A nanobody against a Novosphingobium CinA family protein

An isoleucine on the C-terminal helix of our target, a CinA family protein from an unclassified Novosphingobium, offers a binder a hydrophobic foothold near a β-strand. Every structure and outcome below reflects a computational model's picture of the interface rather than an experiment.

The target sequence: MLEVLAAVGAEAGALLKQRQETIAVVDGSTGGLISASLLAMPGASAFYLGGGVIYTLKGRRMVLGHAPGSLRGYTSAQEDYALAQARLMRERYGSDWAIAETGASGGSSHPLGVASGTSAIGVVGPDGIEASVRLTTESDDRLANMQAFTSAALILLRDTLAAHSGA

The starting nanobody: QVQLQESGGGLVQPGGSLRLSCAASGSTEPFDAMGWYRQDPGKGRELVALIALSEFPSYAGSVKGRFTISRDNAKNTVYLEMSSLKPEDTAVYYCNAFRLRLGEESKNFWGQGTQVTVSS

Folding the sequences together gives this model.
């Protein structure tokens, strides 16, 4: 599984390296797979500044360093939340880009009512560039969902980087 | 409604070859990625090969050099050419596709699965 994801991540990593730009990463339900896929590329220190896995509210506070209450009203697996996390990470790390994922991979009931197989991904970059998607798999297969969410995140990142060549 | 229909599974001897196909119906738009997962008994589905709209392919290490993924965007179809098959390749193979829609809900679609059995 990681070797396929790493090959997709290398496409995005190559664009970052070519552009001499950096990225910070928030993994949520992807569990670190976005970071791992980018880091698997030799020379990733040229573009990967850092990241964190946010799985709990305590973890979110520690990774994002956000002010208390500043993320009130956001819902997991929503695009505006993914973008909010990416903006905070970009600011915190001083990176050119940031990507964030928030979702529910499945395998058990979610106490907050978020459906299994749902993820939102946000990418932020220079010059006010933002892109986001919300993905549903309609599946409760946790491992398959983690891979699907990671694949979508890496492809969104690659496509956003490729499209940002100047208008 | 988007539906994915797999074909080409079956029983084959070790060292043999199979070609899986997965045709999408209910949409005229291409997918941003199409791919194949497989499910070993007692485990979740694991990604085996993925091909992006740019036709860039990616493979699991266990199948690299033996499997080839390709897509025909005009037919909304993805293929998996499997050669030098091993007993370890025995699994249910699932077609997967997704389309990333900015401003709309994106969906990840699954086929029903096709059995591949590699046995003497």

Numbering runs sequentially along each chain, without an antibody scheme, and mutations are always in the binder. At the outset, binder Phe98 rests on that isoleucine, Ile155, while a later stretch of CDR3 pairs with the backbone of target Arg134 and Thr136. Each mutant is compared with the parent sequence, the best design up to that point.

Leu102→His changes a CDR3 leucine that grazes target Ala131, Ser132, Val133 and Leu156. The mutation is predicted to be harmful. Histidine forms hydrogen bonds with target Ser132, but these may not repay the cost of bringing a polar ring toward nonpolar neighbors.

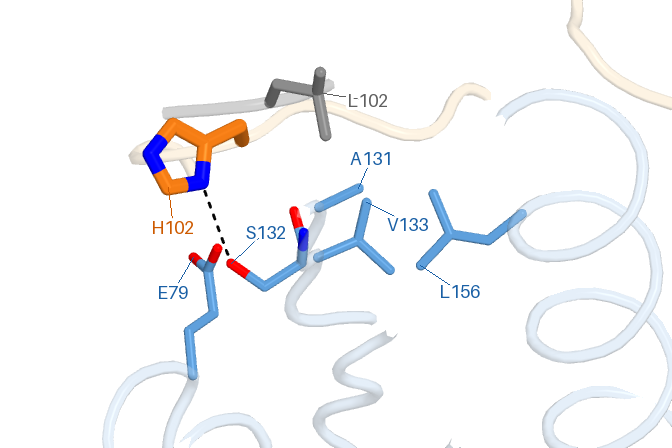
Leu102→His near target Ser132, Val133 and Leu156, with the old side chain gray, the new one orange and target residues blue. Here and below, any dashes link polar atoms that lie close in one sampled model; only those that persist from model to model count as bonds in the text.

Phe98→Ile replaces the CDR3 ring that lies against target Ser151, Ala152 and Ile155. This is predicted to be very harmful. No reliable binding arrangement emerges, perhaps because a smaller, branched side chain cannot cover the helix as the ring does.

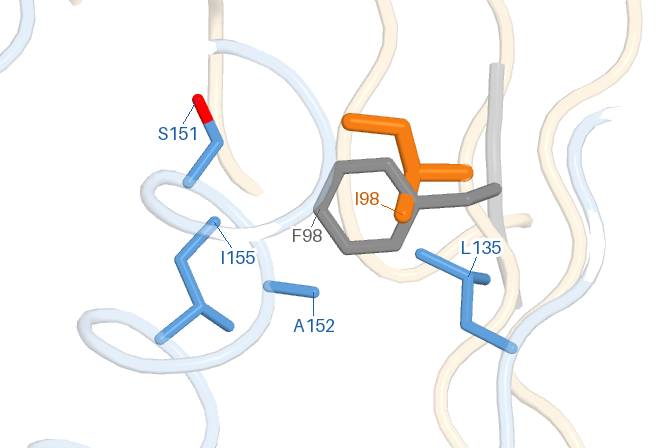
Phe98→Ile overlaid on the parent's pose, beside target Ser151, Ala152 and Ile155.

In CDR2, Ser58→Asp alters a serine that sits against target Val4. The predicted harm is severe, and the nanobody can no longer be placed with confidence. A carboxylate is plausibly unwelcome on a target helix that already carries Glu3 and Glu11.

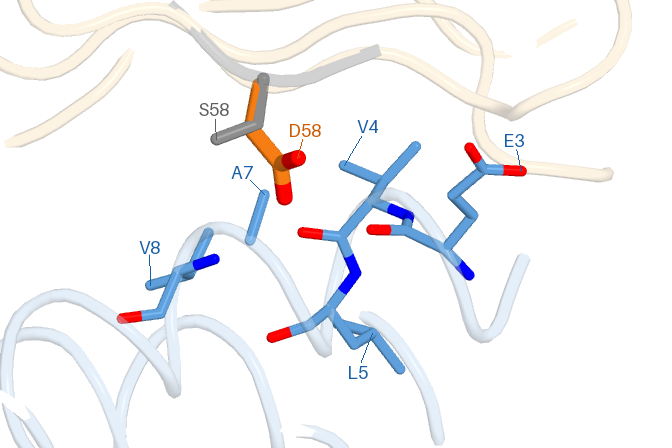
Ser58→Asp overlaid on the parent's pose, near target Glu3, Val4 and Ala7.

Arg101→Gly/Leu102→Ile/Lys107→His changes CDR3 residues that lightly touch the target around Val133, Leu156 and Glu138. Together they are predicted to be very harmful. The complex becomes uncertain; glycine may loosen the loop, but no single mutation can be blamed.

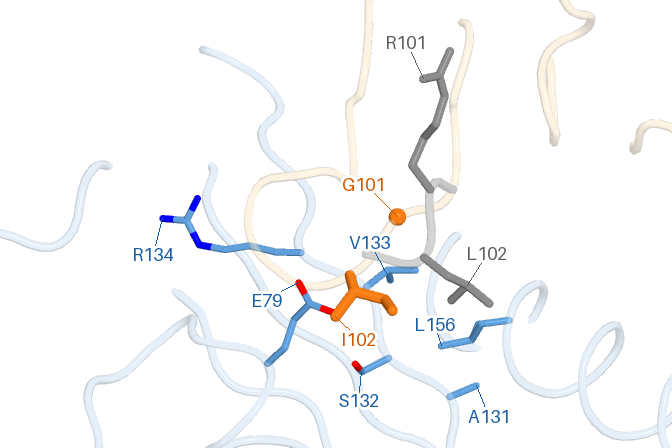
Arg101→Gly/Leu102→Ile overlaid on the parent's pose, near target Ser132, Val133 and Leu156.

Consider Asn108→Val. This CDR3 asparagine leans on target Leu135 and Thr137 and shares a backbone hydrogen bond with Thr136. The mutation is predicted to be helpful, and the mutant becomes the parent sequence. Valine keeps those contacts and adds packing against target Thr136. Being nonpolar and β-branched, it probably suits both the neighboring leucine and the extended backbone.

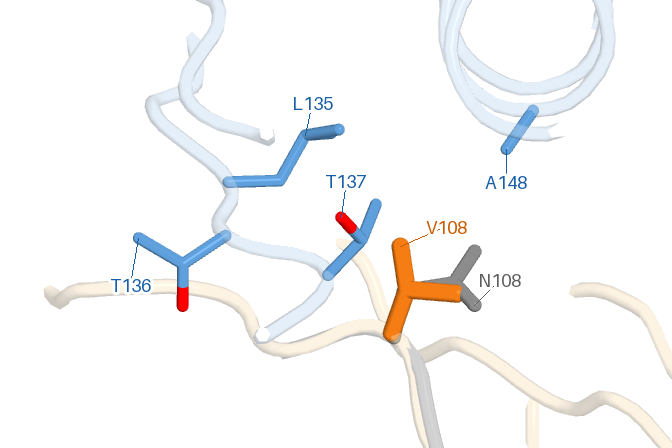
Asn108→Val against target Leu135, Thr136 and Thr137.

Leu50→Thr/Lys107→Asn/Val108→Tyr spans two loops. CDR2's Leu50 skims target Val4, Val8, Ser151 and Ile155, binder Lys107 now forms a salt bridge with target Glu138, and binder Val108 lies along the strand. The combination is predicted to be highly harmful and yields no dependable pose. Lost charge or crowding by tyrosine could each contribute.

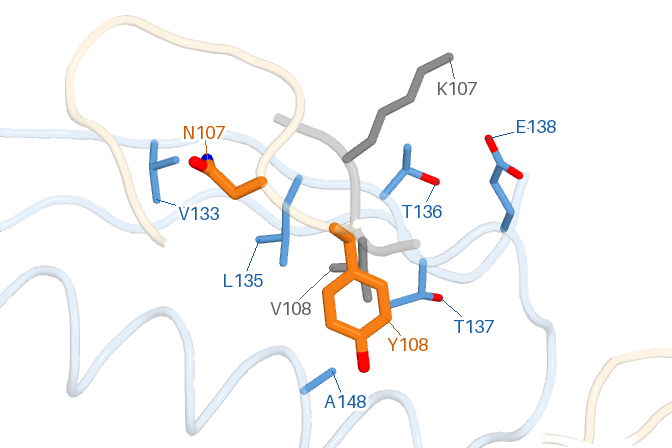
Lys107→Asn/Val108→Tyr near target Leu135, Thr137 and Glu138.

Ser106→Leu affects a CDR3 serine that touches target Leu135 and pairs, backbone to backbone, with Arg134 and Thr136. It is predicted to be very harmful, leaving the binding mode unresolved. A bulky side chain here may push the paired strands apart.

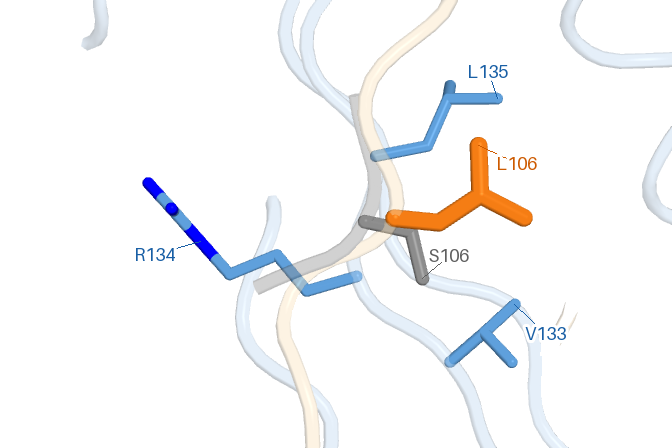
Ser106→Leu beside target Val133, Arg134 and Leu135.

Ser58→Asp returns, now in the parent sequence carrying Val108, where the serine still meets target Val4. It is again predicted to be harmful, though less drastically. This time the contacts can be read: aspartate lies against target Ala7 and close to Glu11, supporting the idea of charge repulsion.

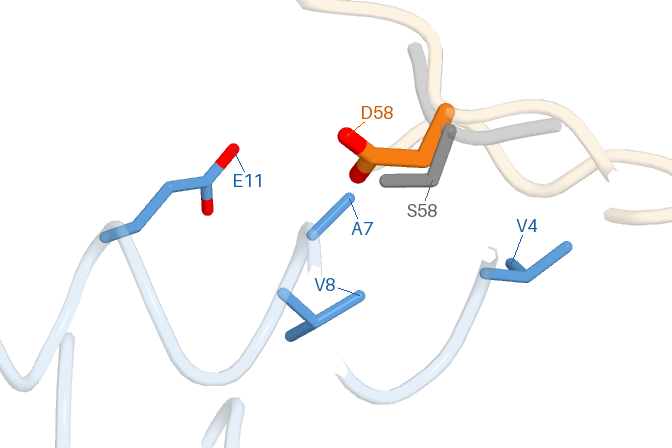
Ser58→Asp among target Val4, Ala7, Val8 and Glu11.

In Ser54→Gly/Leu100→Pro/Gly103→Asp, the CDR3 leucine is seated on target Val133 and Leu156, while the CDR2 serine and CDR3 glycine only brush target Arg158 and Glu79, respectively. The predicted effect is very harmful, with no convincing complex. Proline could distort the loop and aspartate could repel target Glu79, but this mutant cannot separate the causes.

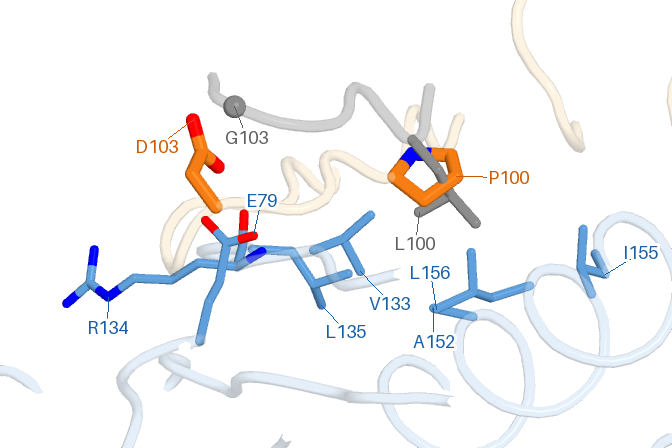
Leu100→Pro/Gly103→Asp overlaid on the parent's pose, near target Glu79, Val133 and Leu156.

Leu50→Ala/Leu100→Ile/Ser106→Thr revisits the leucine skimming the target helices, the leucine on target Val133 and Leu156, and the strand-pairing serine. These mutations are predicted to be very harmful as a set. Threonine preserves the pairing, but alanine grazes only target Val4, and isoleucine shifts to target Ala152. Binder Tyr37 also loses its hydrogen bond to the backbone of target Ala148. Poorer hydrophobic packing is a likely explanation, although each mutation's share is unknown.

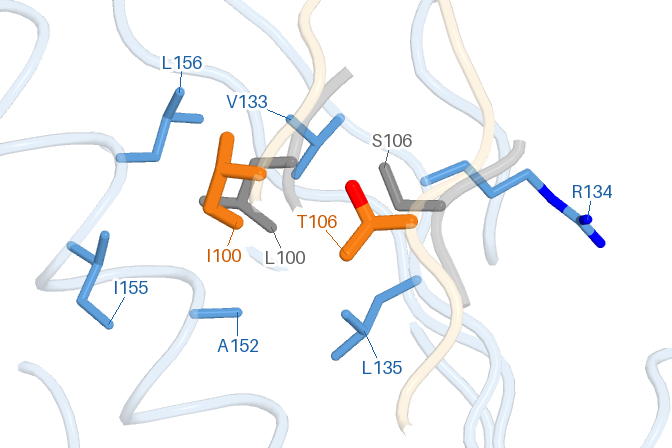
Leu100→Ile/Ser106→Thr near target Val133, Leu135, Ala152 and Leu156.

Glu104→Arg reverses a CDR3 charge in marginal contact with target Glu79 and Arg134. The reversal is predicted to be helpful and joins the parent sequence. Arginine's own contacts remain marginal and do not explain the gain. However, binder Gly103 acquires a backbone hydrogen bond with target Ser132, so the loop may settle better along the strand.

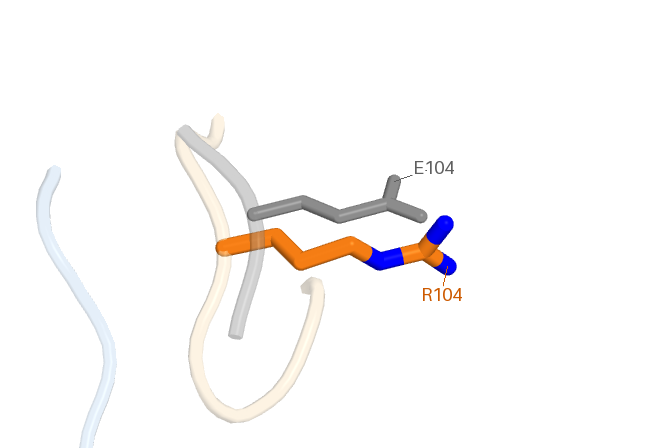
Glu104→Arg, with no target residue near enough to be drawn.

Next door, Glu105→Gln neutralizes a residue that forms a salt bridge with target Arg134. This is predicted to be harmless, making essentially no difference, and the parent sequence keeps glutamate. Glutamine hydrogen-bonds to the same arginine, which apparently compensates.

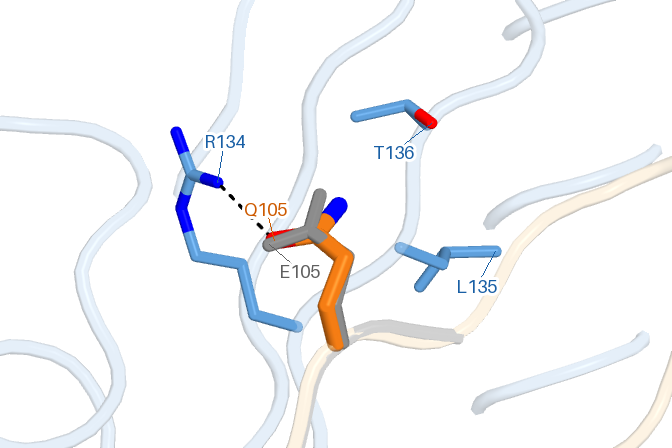
Glu105→Gln beside target Arg134 and Thr136.

Lys107→Ile replaces the salt-bridge partner of target Glu138. Here the prediction is a harmful change. Isoleucine makes only glancing contact with target Thr136 and Glu138, and the bond between binder Gly103 and target Ser132 disappears. A positive charge seems useful beside this acidic loop.

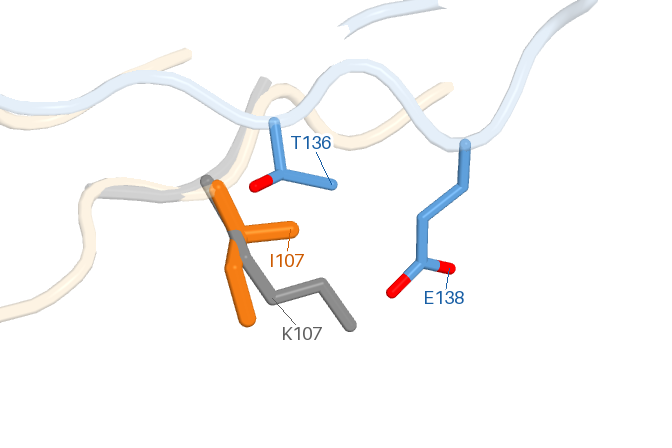
Lys107→Ile near target Thr136 and Glu138.

Leu100→Pro now appears alone, removing a leucine nestled among target Val133, Ile155 and Leu156. Even by itself it is predicted to be very harmful, and no trustworthy pose remains. Proline lacks leucine's reach and restricts the backbone, so both packing and loop shape probably suffer.

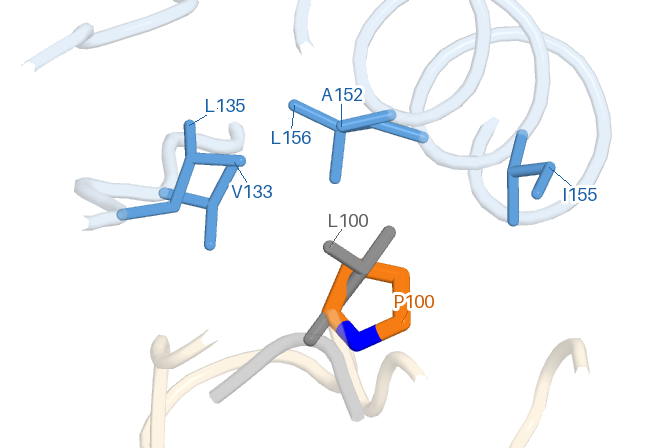
Leu100→Pro near target Val133, Ile155 and Leu156.

Ala52→Leu/Ser58→Ala/Lys107→Arg changes a CDR2 alanine that scarcely reaches target Arg158, the serine on target Val4, and the lysine paired with target Glu138. The trio is predicted to be helpful and is carried forward. Leucine reaches target Ile155, alanine stays on target Val4, and arginine retains the salt bridge. Binder Glu105 and Val108 also pick up packing against target Thr136 and Leu135, respectively. Wider hydrophobic coverage may explain the benefit, but none of these mutations is tested alone.

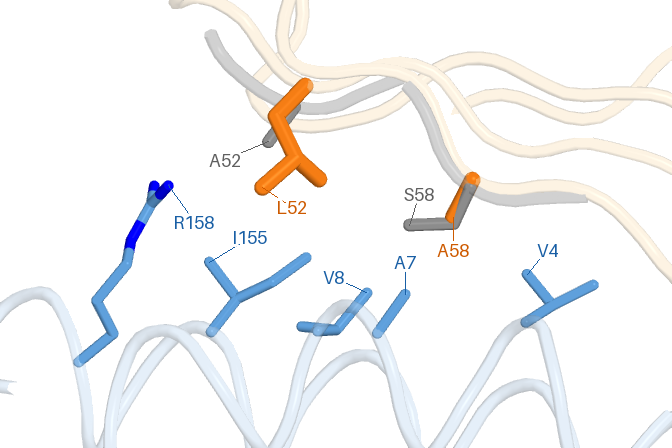
Ala52→Leu/Ser58→Ala near target Val4, Ile155 and Arg158.

The best design overall therefore carries Ala52→Leu/Ser58→Ala/Glu104→Arg/Lys107→Arg/Asn108→Val. It is predicted to be far better than the starting nanobody, with a confidently modelled interface.

Its sequence: QVQLQESGGGLVQPGGSLRLSCAASGSTEPFDAMGWYRQDPGKGRELVALILLSEFPAYAGSVKGRFTISRDNAKNTVYLEMSSLKPEDTAVYYCNAFRLRLGRESRVFWGQGTQVTVSS

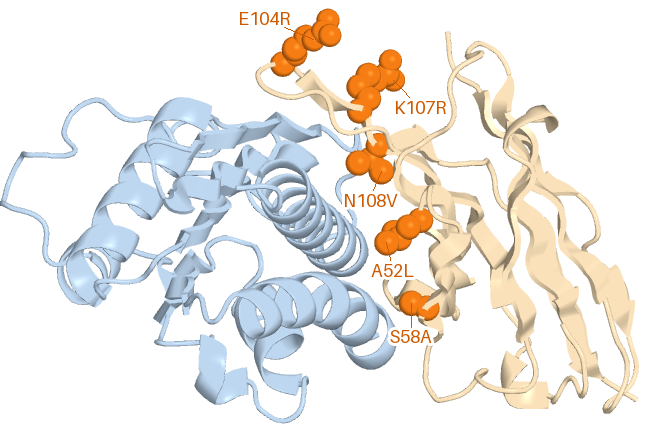
The whole final complex, with the target pale blue, the binder pale orange and side chains that differ from the start as orange spheres.

What does this target want? The predictions favor hydrophobic cover around its Ile155, supplied by the binder's aromatic Phe98 and by Leu100, joined in the best design by Leu52. They also favor a CDR3 whose backbone pairs with target Ser132, Arg134 and Thr136, with a small residue at binder position 106 and valine at 108. Around this core, they favor a positive charge at binder position 107, arginine over glutamate at 104, and either glutamate or glutamine at 105. The binder's framework residues Tyr37, Arg45, Leu47 and Trp110 add contacts around target Ala144 and Gln147, though their preferences are untested.

On the same predictions, a binder should keep position 58 small and uncharged, and avoid isoleucine at 98, proline at 100, histidine at 102, a bulky residue at 106 and the loss of charge at 107.